User: The target is a cytosolic protein from Bacillus coahuilensis: MAFRDMFRRFQQECETSDHHKENTLQTHYYKASVDHVFQSVESLIKANGYTIQTVSKEHGEIMAGKGKVFLVSTILVLRPFEVAVDFKLTTDKGSLTGAYPKLRGEIEEFYKMLDKDLTLVKR

The starting nanobody, numbered sequentially, is: QVQLVESGGGSVQAGGSLRLSCAASGKTYSIIYMGWFRQAPGKEREGVAALQTVIGSTYYADSVKGRFTVSLDNAKNTVYLQMNSLKPEDTALYYCAAFVLLGRGRGRGYETDYWGQGTQVTVSA

Structure prediction before any mutation:
Amino acid sequence: MAFRDMFRRFQQECETSDHHKENTLQTHYYKASVDHVFQSVESLIKANGYTIQTVSKEHGEIMAGKGKVFLVSTILVLRPFEVAVDFKLTTDKGSLTGAYPKLRGEIEEFYKMLDKDLTLVKR
Amino acid sequence: QVQLVESGGGSVQAGGSLRLSCAASGKTYSIIYMGWFRQAPGKEREGVAALQTVIGSTYYADSVKGRFTVSLDNAKNTVYLQMNSLKPEDTALYYCAAFVLLGRGRGRGYETDYWGQGTQVTVSA
């Protein structure tokens, strides 16, 4: 029995990726320093009511929570001034009515806020 | 690289209580779940309880709901299992486990588990 079997079947999640089927959930890339990107992601997470638990610049990760929603942001440096930002939101089934659309809407809002603060690079 | 050390096992009579502890050390910031499994002789290892380290969600096996409570002390990186109303069928080797996930935002999460060596719980009729 894998450890994930204790919890994964009770969860719903929404995440971004380079080739996501939904266009609004495809990974955003920014022309910015990695430090500026971290600062912008930390600021938007806090502004949206999340409490940050972990910031790891070494692993390019930020972990945060808001109520029953667990957030992970992944920040990857591809080359100088080209930085990818991804999000994954997870919640338990039944904890939010219509959870997936709500999680998707939060990610779409995160990217809108980042796009205003940073220069989006089409990839 | 996470190390887990269990303690608190022992022998009690049915109806008694025990509290297990599991101290985590190493790269503990990457742990997103901690929990307890058990294995009785001749049986498969089964999940007992788990806790999400950030939002505090808990998960229990049906056989222990209402009797067992999992909790976390973040300052000590220590997870506990309070076991009340113990039954002979709770007799098992209890393992602490930690679930680590890195890099998941790109849809390519790296998942791994770390396990302790176990602590024996024996419940006599």

Expert: All structures and shifts in binding described here come from computation, not measurement.

User: Binder Gly105, in CDR3, has a backbone hydrogen bond to target Thr74. Any predicted binding benefit from G105K?

Expert: No predicted benefit, no harm. Lys105 finds no lasting contact, so that bond seems dispensable. The parent sequence stays.

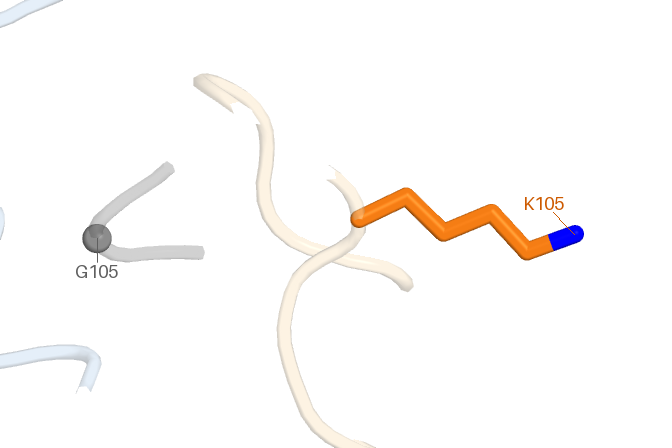
G105K, with the old binder overlaid on the new pose: old side chain gray, new orange, and no target residues (otherwise blue) within range. Each close-up shows one of several predicted models, with close polar atoms joined by dashes; the description keeps to bonds found in a majority of the models.

User: Binder Tyr33 touches target Phe3, Phe7 and Gln11; Thr53 and Val54 meet target Gln53, Val54 also Ala64 and Phe70; Arg104 touches target Lys88. Is predicted binding gained or reduced with Y33V/T53S/V54S/R104K?

Expert: Sharply reduced, by prediction, with no reliable pose. Shrinking binder Tyr33 and Val54 may strip away hydrophobic packing, but no change is isolated.

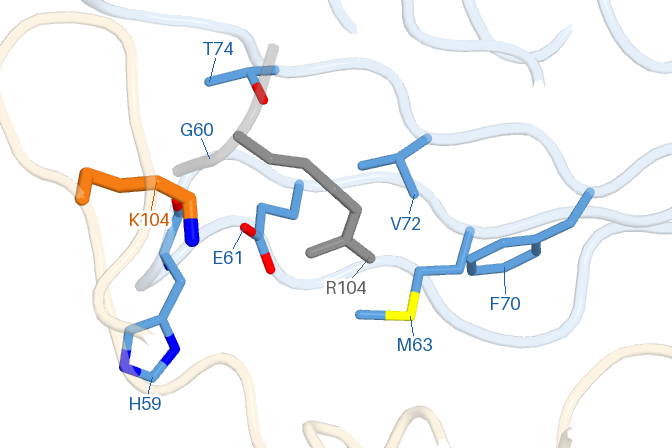
R104K, overlaid on the earlier pose, near target Glu61, Met63, Phe70, Val72 and Thr74.

User: Would R104D alone, replacing that arginine against target Lys88, be predicted to bind weaker than the parent sequence, or stronger?

Expert: Probably neither; roughly equal. Asp104 has no stable partner, suggesting the arginine contributes little in this pose.

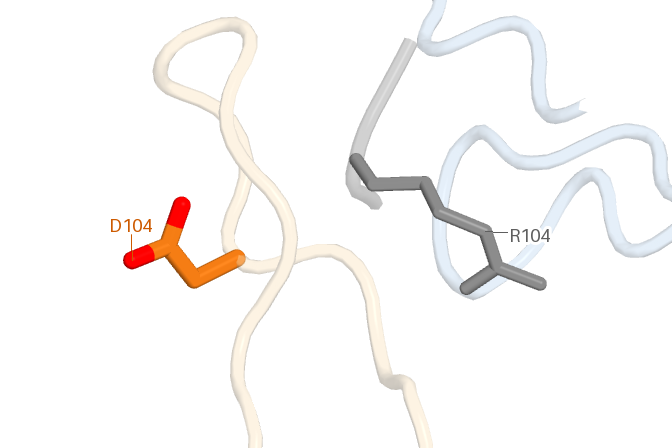
R104D, with the old binder overlaid on the new pose and no target residue in range.

User: Binder Gly109, in CDR3, has no regular contact. Any benefit from G109F?

Expert: Yes, a predicted benefit. Phe109 lies against target Glu15, Thr74, Asp86, Phe87 and Lys88, probably covering strand surface that glycine left bare. This mutant becomes the parent sequence.

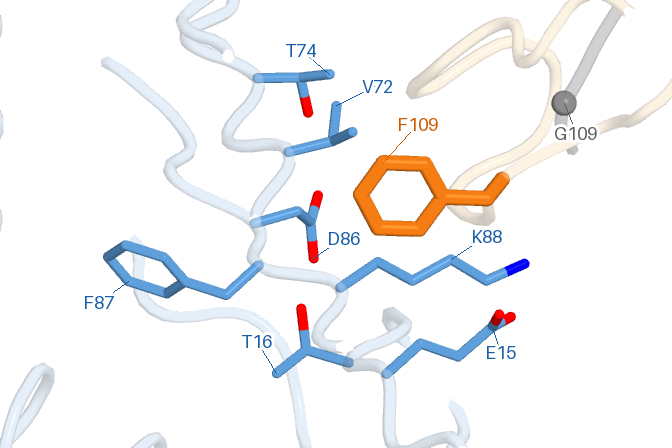
G109F among target Glu15, Thr74, Asp86, Phe87 and Lys88.

User: Binder Tyr29 now touches target His59 and Glu61; Tyr33 meets Phe3, Phe7, Gln11 and Phe70; Val54 meets Met63, Ala64 and Phe70; Gly103 grazes Glu61 and Thr74. Is modelled binding gained or reduced with Y29T/Y33V/V54W/G103H?

Expert: Greatly reduced in the model. Trp54 reaches target Gln53, Gly65 and Phe70, and His103 bonds to Glu61. But Thr29 hardly touches, and Val33 loses target Gln11 and Phe70, so losing both tyrosines may outweigh the gains.

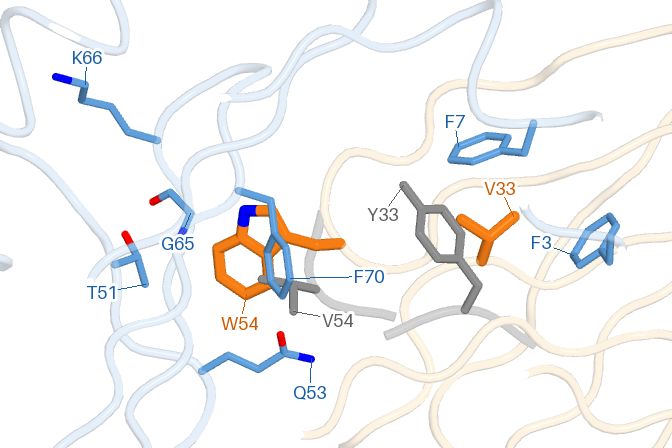
V54W and Y33V near target Phe3, Phe7, Gln53, Gly65 and Phe70.

User: Binder Tyr29 meets target His59 and Glu61; Gly35 grazes Phe3; Tyr59 touches Phe7 and Phe10 and bonds to Asp92; Phe99 covers Phe3, Arg4 and Phe7. Would Y29A/G35T/Y59W/F99H be expected to bind weaker or stronger?

Expert: Weaker, most likely. Thr35 adds packing on target Phe3 and Met6, but Ala29 keeps little contact, Trp59 loses the Asp92 bond, and both Trp59 and His99 leave target Phe7. Any of these losses could matter.

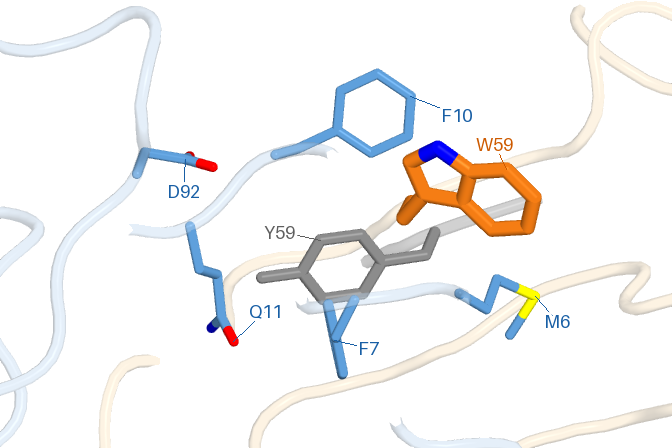
Y59W near target Met6, Phe7, Phe10 and Asp92.

User: Binder Ser30 bonds to target Glu61 and Tyr33 to Gln11; Leu101 touches Val72 and Lys88; Asp113 brushes Phe3. Any benefit from S30Y/Y33F/L101T/D113Y?

Expert: None. It's a major predicted liability. Tyr30 adds contacts around target Ser56, and Tyr113 around Phe3 and Arg4. However, Phe33 loses the hydrogen bond and target Phe3 and Phe70, while Thr101 gives up leucine's packing, perhaps costing more.

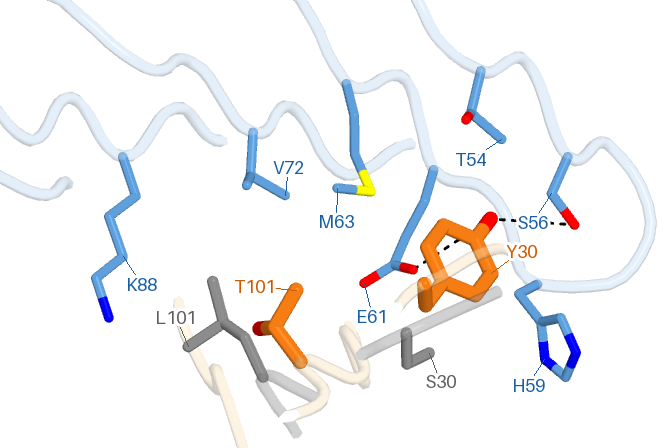
S30Y and L101T near target Ser56, His59, Glu61, Met63, Val72 and Lys88.

User: Binder Arg104 now forms salt bridges with target Asp18 and Asp86. Ser30 and Gly103 sit by target Glu61, and Tyr33 by Phe3 and Phe7. Is computed binding gained or reduced with S30T/Y33P/G103N/R104Q?

Expert: Heavily reduced in the prediction, and no trustworthy pose emerges. Proline may distort the binder's strand, and glutamine lacks arginine's charge, but the cause is unresolved.

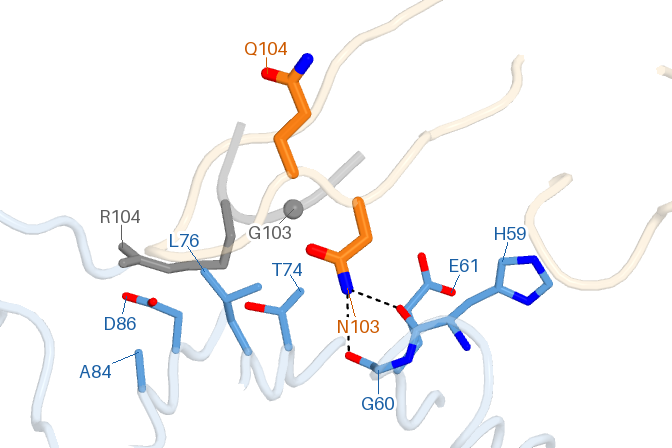
R104Q and G103N near target Glu61, Thr74, Leu76 and Asp86.

User: Binder Gly35 only skims target Phe3. Would G35D be predicted to bind weaker or stronger?

Expert: Weaker, most likely. Asp35 forms a salt bridge with target Arg4, but the pose moves, separating binder Tyr33 from target Phe3 and binder Phe37 from Met6. A charge probably fits poorly in this hydrophobic patch.

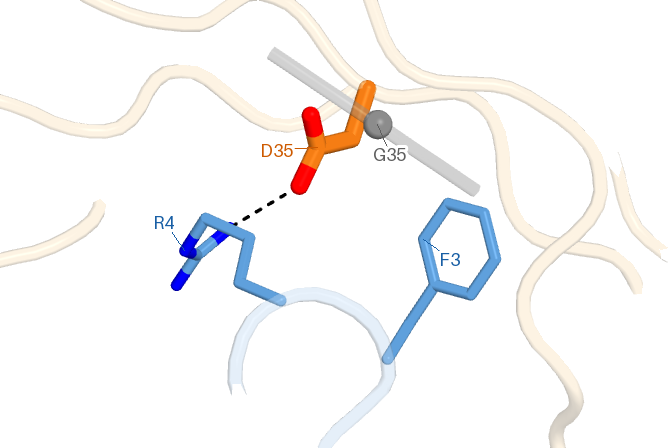
G35D beside target Phe3 and Arg4.

User: Binder Ile55 rests on target Lys68, Val69 and Phe70, and Phe99 on Phe3, Arg4 and Phe7. Gly103 grazes target Thr74, and Arg104 pairs with Asp18 and Asp86. Any benefit from I55Q/F99H/G103R/R104D?

Expert: None; a large loss is predicted. Arg103 takes over target Asp86, while Asp104 finds no partner. Gln55 keeps only target Lys68, and His99 only Phe3, so the polar replacements may sacrifice too much hydrophobic contact.

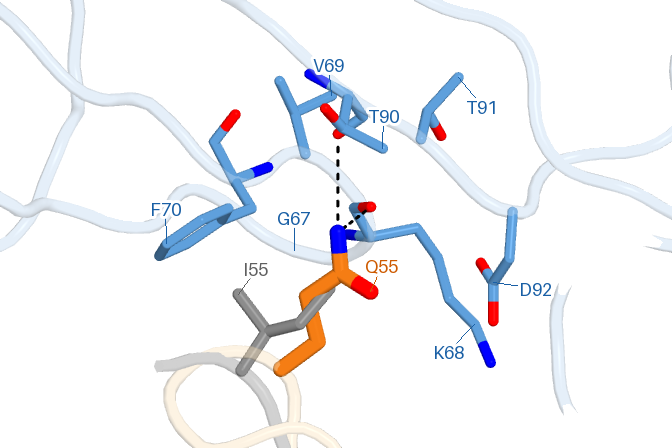
I55Q near target Lys68, Val69 and Phe70.

User: Binder Tyr29 touches target His59 and Glu61, Ala97 touches Phe3, Gly103 grazes Thr74, and Glu111 pairs with Arg4 and Lys88. Is modelled binding gained or reduced with Y29G/A97V/G103M/E111M?

Expert: Much reduced, by prediction. Val97 keeps target Phe3, Met103 meets Thr74, and Met111 touches Arg4 without a salt bridge. Gly29 offers just a backbone bond to target Thr54. The missing ring and charge are plausible causes.

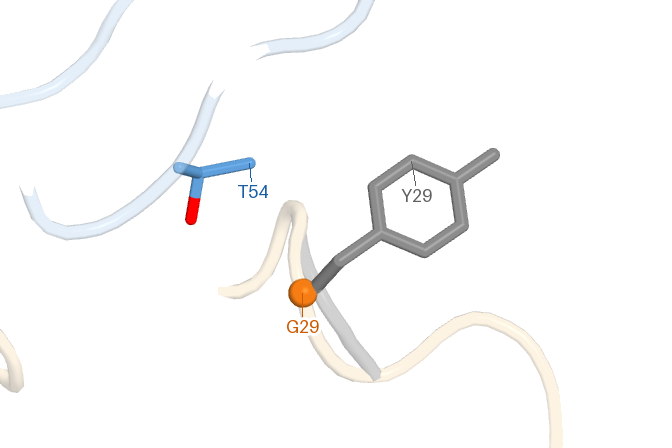
Y29G near target Thr54, with the old binder overlaid on the new pose.

User: Binder Thr112, in CDR3, makes no lasting contact. Would T112D be expected to bind weaker or stronger?

Expert: Stronger, most likely, and it becomes the parent sequence. Asp112 has no steady contact either. Elsewhere, binder Lys27 gains a salt bridge with target Glu61 while some packing comes and goes, so any effect seems indirect.

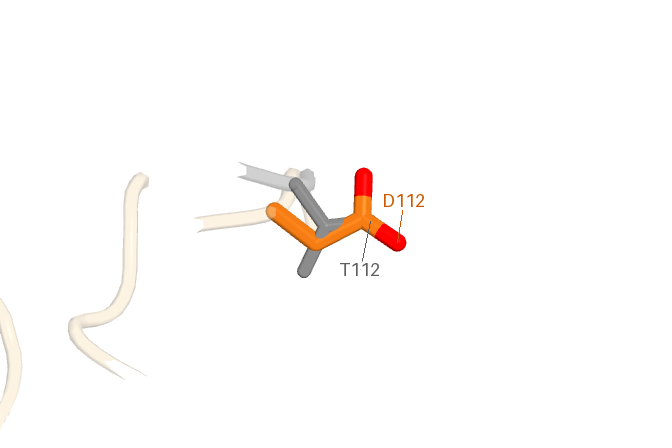
T112D, with no target residue in range.

User: Binder Tyr29 touches target Ser56 and bonds to His59; Ser30 bonds to Glu61; Phe99 covers Phe3, Arg4 and Phe7; Tyr110 has no regular partner. Any benefit from Y29F/S30G/F99L/Y110D?

Expert: Yes, a predicted benefit, making this the parent sequence. Phe29 lies on target Ser56, His59 and Glu61, and Leu99 retains Phe3 and Phe7. Gly30 grazes target Met63, Asp110 stays free, and binder Gly103 regains a backbone bond to Glu61. Preserved hydrophobic packing may help, though no single change can be credited.

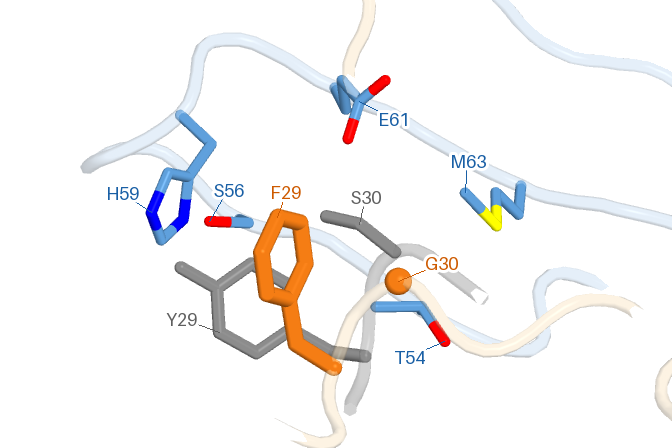
Y29F and S30G near target Ser56, His59, Glu61 and Met63.

User: Binder Thr53, in CDR2, just brushes target Gln53. Is predicted binding gained or reduced with T53N?

Expert: Neither; it's about unchanged in the model. Asn53 makes the same faint contact, suggesting a peripheral position. The parent sequence stays.

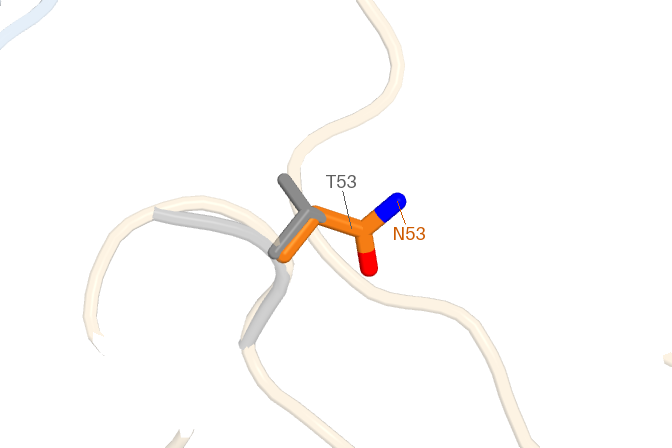
T53N, with no target residue close enough to draw.

User: Binder Phe29 touches target Ser56, His59 and Glu61; Ile32 meets Met63 and Phe70; Gly35 skims Phe3; Phe109 spans the strands around Thr74 and Lys88. Would F29A/I32L/G35D/F109I be predicted to bind weaker or stronger?

Expert: Far weaker, most likely. Ala29 loses its contacts, Leu32 keeps only target Phe70, and Ile109 leaves the strands. Asp35 again pairs with target Arg4 in a shifted pose. Removing two rings probably compounds the aspartate's penalty.

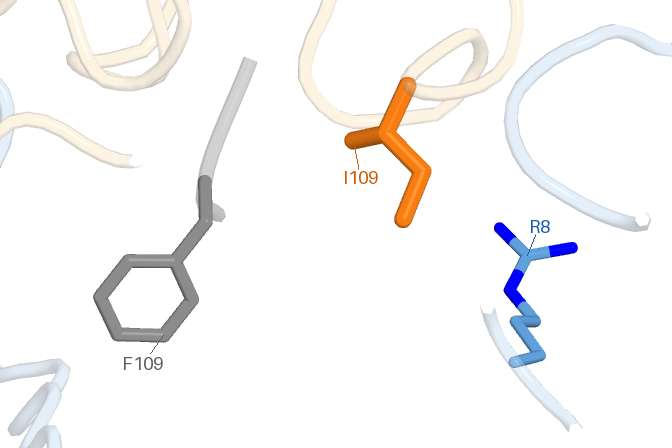
F109I near target Arg8, with the old binder overlaid on the new pose.

User: Binder Phe29 and Phe109 have those same contacts, while Val54 and Ile55 both lean on target Phe70. Any benefit from F29S/V54G/I55T/F109Y?

Expert: None. It's a severe predicted liability. Ser29 and Gly54 make only backbone bonds, to target Thr54 and Gln53. Thr55 keeps target Lys68 and Phe70, and Tyr109 only Lys88. Its hydroxyl may not fit, but packing thins at all four positions.

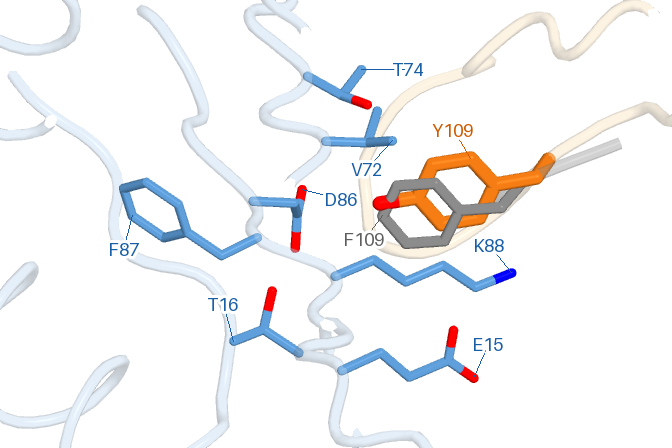
F109Y near target Glu15, Thr74, Asp86, Phe87 and Lys88.

User: Binder Gly103 bonds through its backbone to target Glu61. Is computed binding gained or reduced with G103F?

Expert: Reduced, by prediction. The bond disappears, Phe103 finds no stable contact, and binder Leu101 leaves target Met63. The loop may need glycine's small size or flexibility.

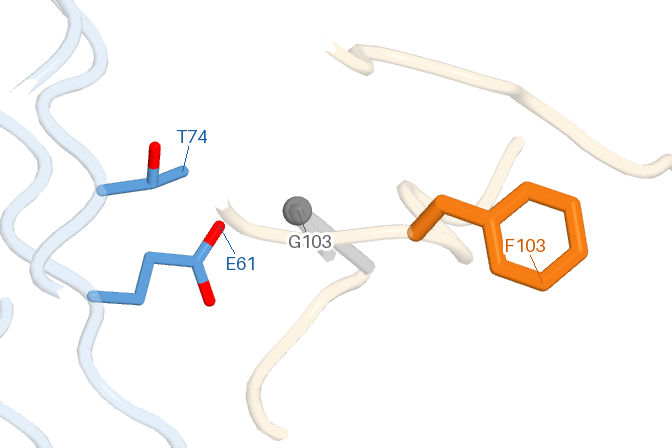
G103F near target Glu61 and Thr74.

User: Which design is best overall?

Expert: The one carrying Y29F/S30G/F99L/G109F/Y110D/T112D, predicted to bind far better than the start, with a confidently modelled interface: QVQLVESGGGSVQAGGSLRLSCAASGKTFGIIYMGWFRQAPGKEREGVAALQTVIGSTYYADSVKGRFTVSLDNAKNTVYLQMNSLKPEDTALYYCAALVLLGRGRGRFDEDDYWGQGTQVTVSA

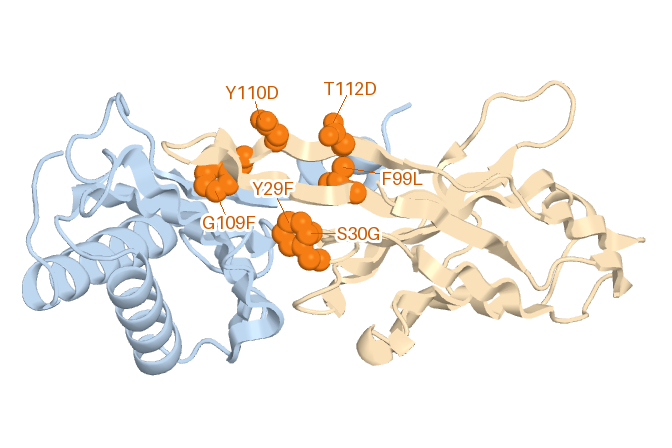
The final complex, with the target pale blue, the binder pale orange and side chains differing from the start as orange spheres.

User: What does this target want from a binder?

Expert: The predictions favor hydrophobic cover over three areas. Binder Tyr33, Phe37, Ala50, Tyr59 and Leu99 surround the target helix bearing Phe3 and Phe7, with both tyrosines bonding to Gln11. Binder Ile32, Val54 and Ile55 gather around target Phe70. Binder Phe109 covers the strands around target Thr74 and Lys88, the best explained single gain.

They also favor a ring at binder position 29 against target His59, glycine at 103, and acidic Glu111 and Asp113 facing target Arg4. Binder Asp112 helps for unclear reasons, while positions 53 and 105 tolerate the changes tried.

They disfavor aspartate at binder position 35 and phenylalanine at 103. Trading packing residues for small or polar ones also looks costly, even when new hydrogen bonds appear, although that evidence comes from combined changes.